User: The target is an MD-2-related lipid-recognition domain-containing protein from Sophophora, and the binder is a 68-residue minibinder.

Target: MSKWLLLKFWVTLPMICLGHVTFTNLNCSSHDLDFMSFPTCRIKAVNRTHKYISIYAKINQLPIVEVRVSFCVIKIKPFFFDLSYDGCHFLKNQKNIFVKTLYKTFQRSSNMNHTCPYNHDIIVDKLFTGNLEEEYGRFIVIPNGDYAIYTEWIVSKVARASVKIYLNILNK

Starting design: NEDEELQAFLDAVNAAIKEIIRRADGDFTVTVKPSAEPGSDEKEEIREMALFFLRLFIKIYEEHKANQ

How does the binder sit?

Expert: Its strand pairs with the target's strand around F80 and D82. Its first helix rests on target I97 and F98, and its second lays hydrophobic side chains across target F79, F81, F98 and the stretch from Y136 to P143. Every structure here, and every gain, loss or tie, is a computational estimate rather than a measurement.

User: What does P34S do in the binder's strand?

Expert: Predicted affinity is unchanged. Proline only grazes target P78 and F80, whereas serine hydrogen-bonds to P78's backbone. Binder T29 and K33 gain polar contacts, but S35 loses its hold on target F79. The starting design remains the parent, the best so far.

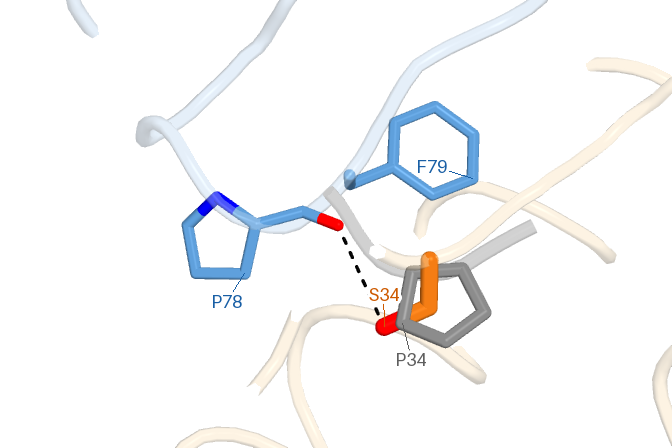
P34S near target P78 and F79, with the old side chain gray, the new one orange and target residues blue. Only one of the repeated predictions is pictured each time, with dashes for its possible hydrogen bonds; the text goes by what most predictions agree on, which may be fewer bonds.

User: And G26A+T31N?

Expert: This variant is predicted to bind better and becomes the parent. In the loop before the strand, alanine's methyl group packs against target N96 and F98, where glycine hardly reached N96. N31 keeps threonine's backbone hydrogen bond with target D82. The added packing may help, but neither replacement is tested alone.

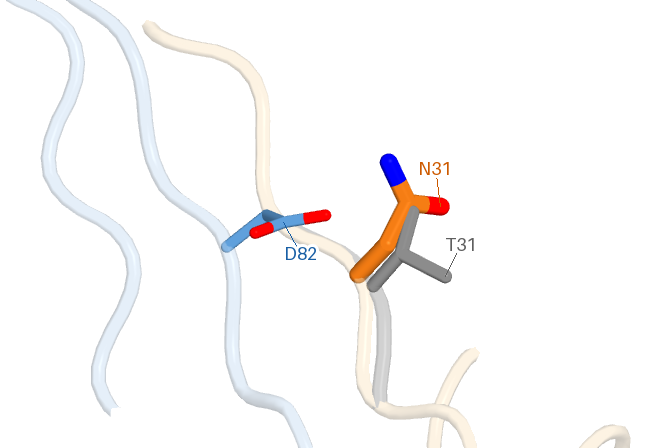
T31N beside target D82.

User: What about P34S on this parent?

Expert: It is expected to be a stronger binder, so it is carried forward. Serine, like proline, only brushes target P78 and F80, while binder V30 gains packing on target L83 and binder E48 on target P143. Given the earlier tie, the benefit seems to depend on context, perhaps through how the strand settles.

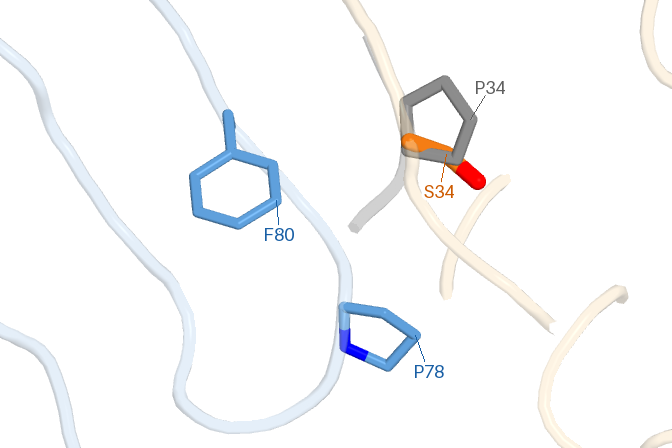
P34S near target P78 and F80.

User: What happens with A36P, just past the strand?

Expert: Predicted binding holds level, and the parent stays. Alanine scarcely meets target P78 and proline makes no lasting contact, so there seems little to lose.

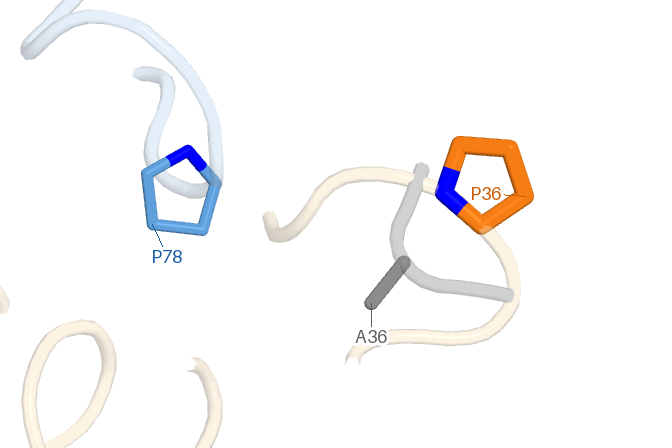
A36P near target P78.

User: Y61F, in the second helix?

Expert: Predicted affinity is about the same, so it is not kept. Either ring merely skims target I97 and F98, suggesting that the hydroxyl matters little.

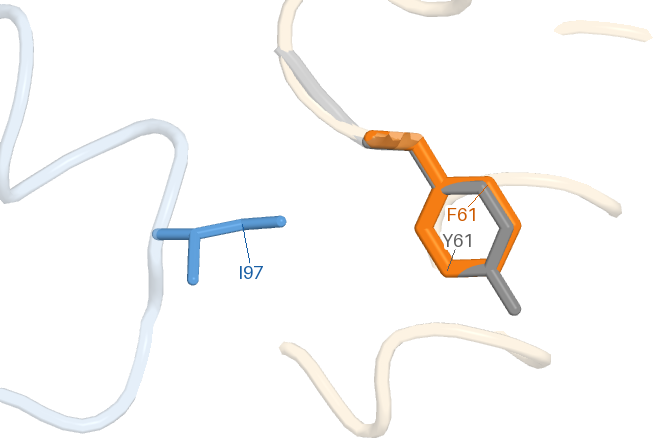
Y61F near target I97.

User: How does K59M fare?

Expert: It is predicted to bind about as well as the parent, which stands. Lysine already lies against target F139, probably through its hydrocarbon stem. Methionine adds target I140 without evident benefit.

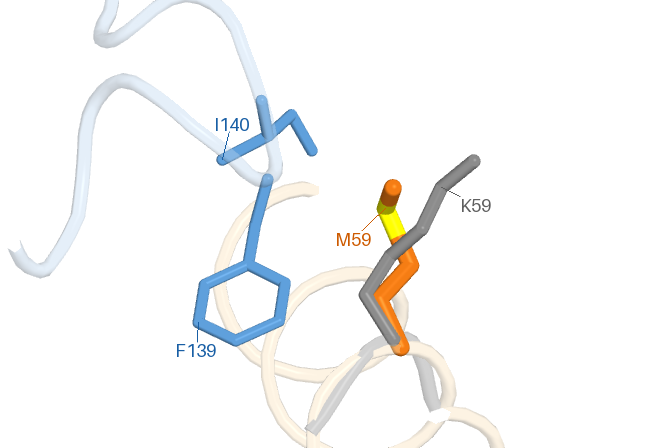
K59M with target F139 and I140.

User: And T29I+E48D?

Expert: The pair leaves predicted affinity similar and is set aside. Strand position 29 bonds to target S84 through its backbone, which isoleucine does equally well. In the second helix, the shorter aspartate gives up glutamate's packing on target P143.

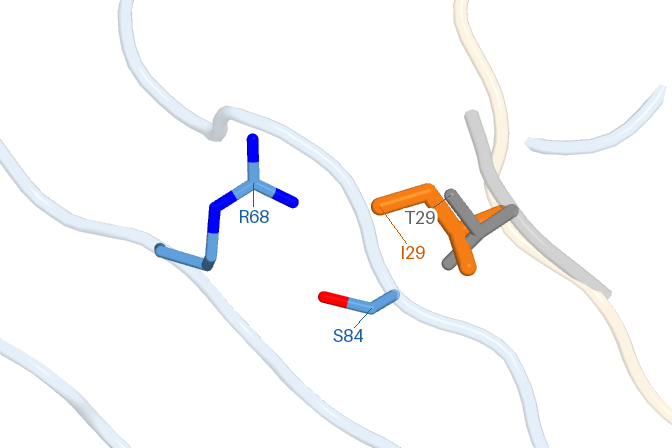
T29I with target R68 and S84.

User: What does A50D do in the second helix?

Expert: This variant is expected to be a much weaker binder and is dropped. Both residues only graze target F79, but binder I21, A26 and V30 lose packing on target F98, N96 and L83, respectively. A charge in largely hydrophobic surroundings may disturb the binder's own packing and shift those distant contacts.

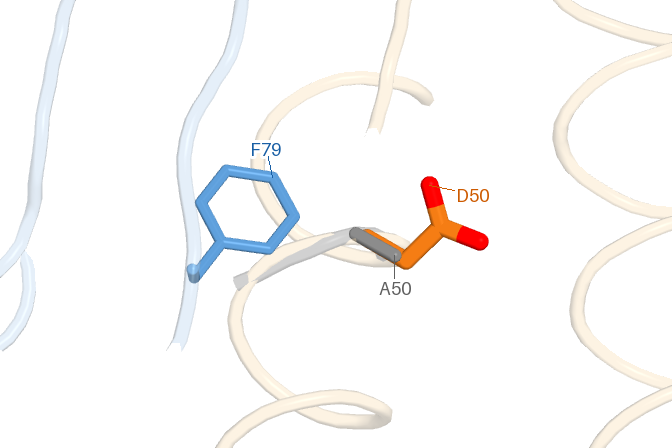
A50D near target F79.

User: What about V30N+V32I in the strand?

Expert: Predicted affinity is far lower, so the parent stays. Its V30 packs against target F81 and L83, and its V32 against F79 and F81. The variant has no reliable modelled placement, so its contacts are unknown. Polar asparagine may suit that greasy surface poorly, or isoleucine may crowd it; the pair cannot separate these ideas.

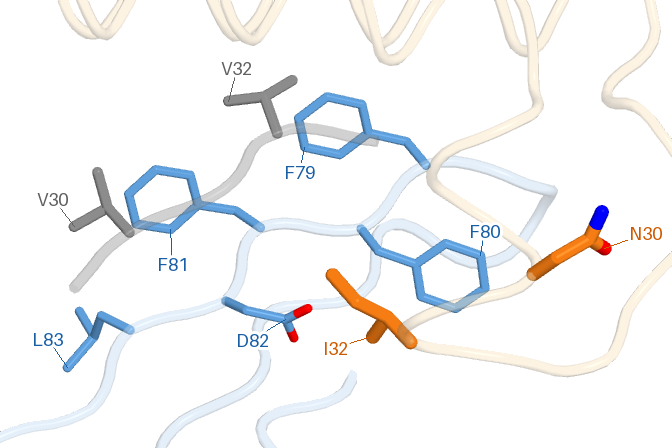
V30N+V32I laid onto the parent's pose, with target F79, F80, F81, D82 and L83.

User: F52L, in the second helix?

Expert: It is predicted to bind comparably and is not adopted. Leucine keeps the ring's contacts with target I140 and P143 but misses I142. Binder L56 gains I140, perhaps compensating.

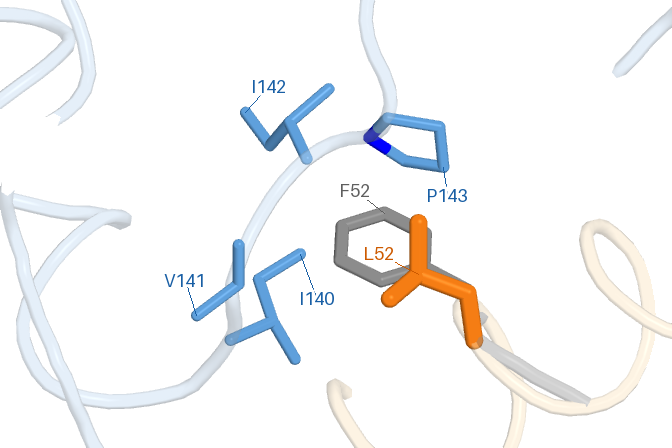
F52L with target I140, V141, I142 and P143, the parent laid onto the variant's pose.

User: And K59R?

Expert: Predicted affinity hardly moves, and lysine stays. Arginine keeps the packing on target F139 and adds a hydrogen bond to its backbone. All three long side chains tried here seem to cover that ring adequately.

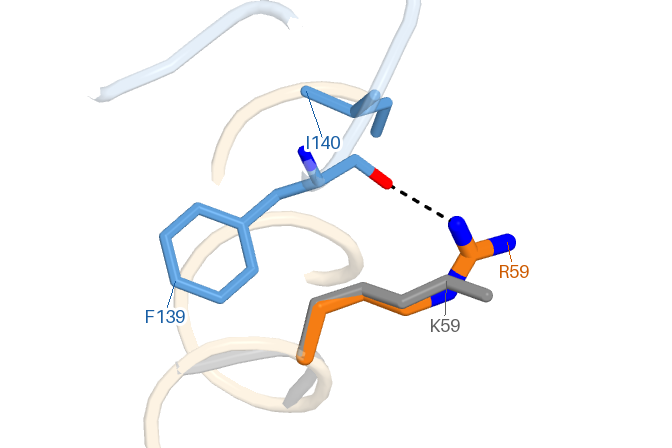
K59R with target F139 and I140.

User: How about F57M, in the same helix?

Expert: The expected result is a tie, leaving the parent in place. Phenylalanine spans target F81 and F98, while methionine reaches only F98. Binder I21 and V30 also lose packing, but binder D27 gains a hydrogen bond to target H89 and binder L56 meets target I140, possibly offsetting this.

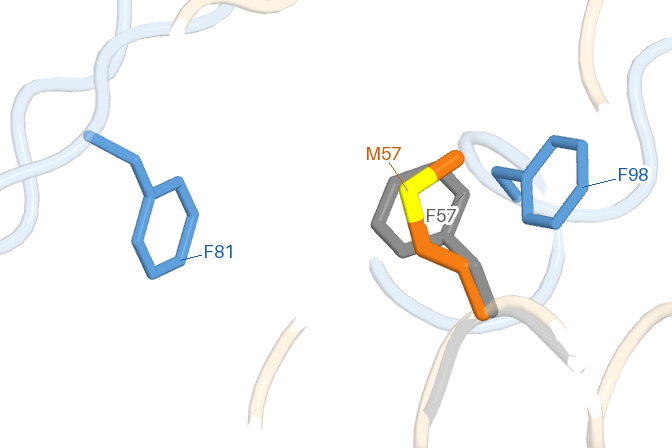
F57M with target F81 and F98.

User: What does E42G do near that helix's start?

Expert: Predicted binding is essentially unaffected, and it is not carried forward. Glycine loses glutamate's packing on target P78, so that contact appears dispensable.

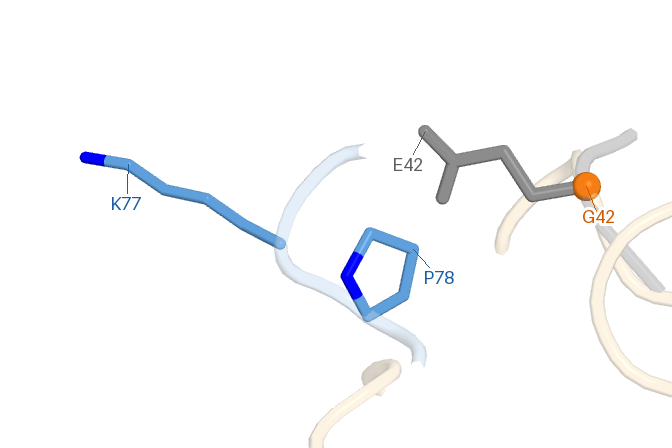
E42G near target K77 and P78.

User: And M49Y, midway along the helix?

Expert: It is predicted to bind worse and is discarded. Methionine fits among target K75, F79, P143 and Y147. Tyrosine keeps the first three but loses Y147, and binder E48 and V30 lose target P143 and L83, respectively. A flexible chain probably suits this recess better than a rigid, bulky ring.

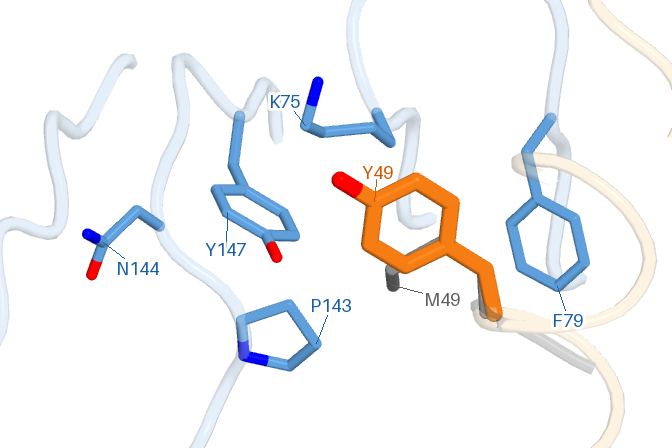
M49Y among target K75, F79, P143, N144 and Y147.

User: I46V, one turn earlier?

Expert: Predicted affinity is much the same, so the parent stands. Valine is one carbon smaller yet still rests on target P78.

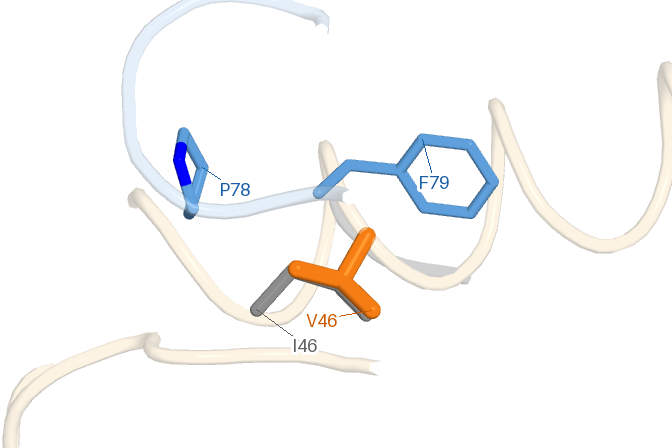
I46V with target P78 and F79.

User: What about S35N, in the loop after the strand?

Expert: It is expected to be neither stronger nor weaker as a binder, and serine stays. Both residues bond backbone to backbone with target P78, and asparagine's extra packing on target F80 brings no apparent gain.

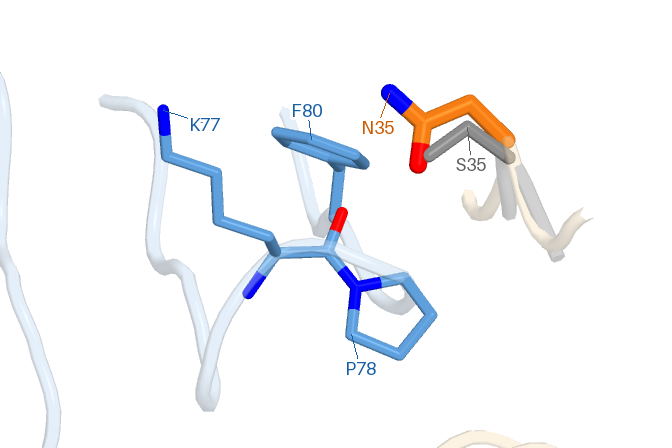
S35N with target K77, P78 and F80.

User: And F28L, in the loop before the strand?

Expert: Predicted affinity is higher, making this the parent. Phenylalanine touches target L83, Y85, N96, F98 and V99, and leucine only L83 and F98. Binder D27 gains packing and a hydrogen bond with target H89, and binder E45 regains target P78, while binder A26 and V30 lose target N96 and L83, respectively. The smaller side chain may let the loop settle more comfortably, though the contacts alone do not explain the gain.

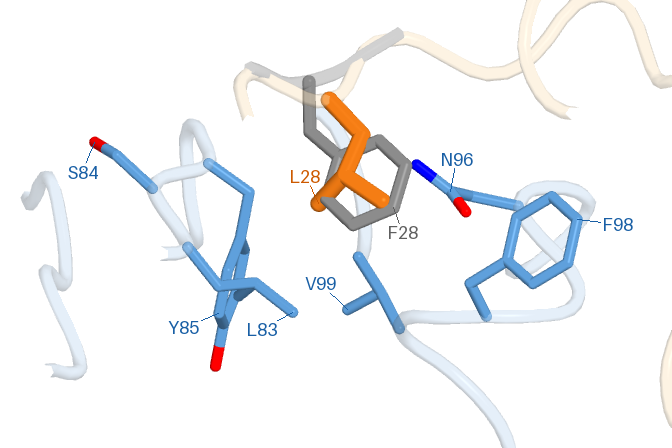
F28L among target L83, S84, Y85, N96, F98 and V99.

User: What does D27R do next door?

Expert: It is predicted to bind about equally, so aspartate stays. Arginine loses the hydrogen bond to target H89 but keeps the packing there and the backbone bond to target N96. That suggests the H89 bond is not essential.

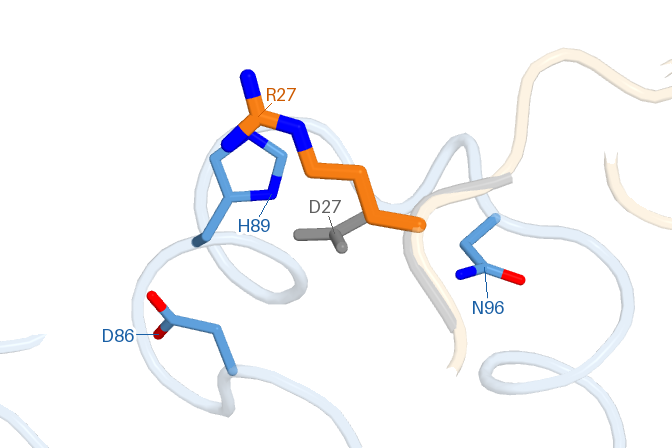
D27R with target D86, H89 and N96.

User: Which design is best overall, and what does this target want?

Expert: The best carries G26A+F28L+T31N+P34S. It has a confidently modelled interface and is predicted to bind far better than the starting design.

Final design: NEDEELQAFLDAVNAAIKEIIRRADADLTVNVKSSAEPGSDEKEEIREMALFFLRLFIKIYEEHKANQ

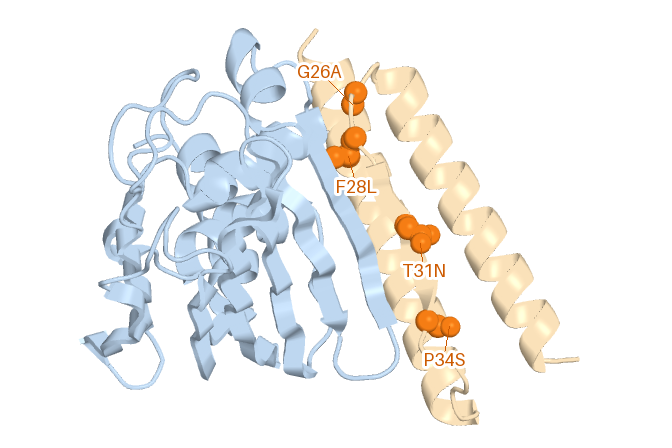
The whole final complex, target pale blue and binder pale orange, with side chains that differ from the start as orange spheres.

The predictions favor a binder strand whose backbone pairs with target F80, D82 and S84, with valines at 30 and 32 against target F81 and F79. Around target F98, they favor leucine over phenylalanine at binder 28. Alanine at 26 and asparagine at 31 are supported only as a pair, and serine at 34 only alongside them.

In the binder's second helix, they favor flexible M49 and small, uncharged A50. Hydrophobic side chains at 52, 53, 56, 57 and 60 cover the rest of the target's nonpolar face, with leucine tolerated at 52 and methionine at 57. Binder E45 and E63 form salt bridges with target K75 and R138, though neither is tested. Extra contacts at binder 35 or 59 bring no predicted gain. The replacements to avoid, by these predictions, are aspartate at 50, tyrosine at 49 and the combination V30N+V32I.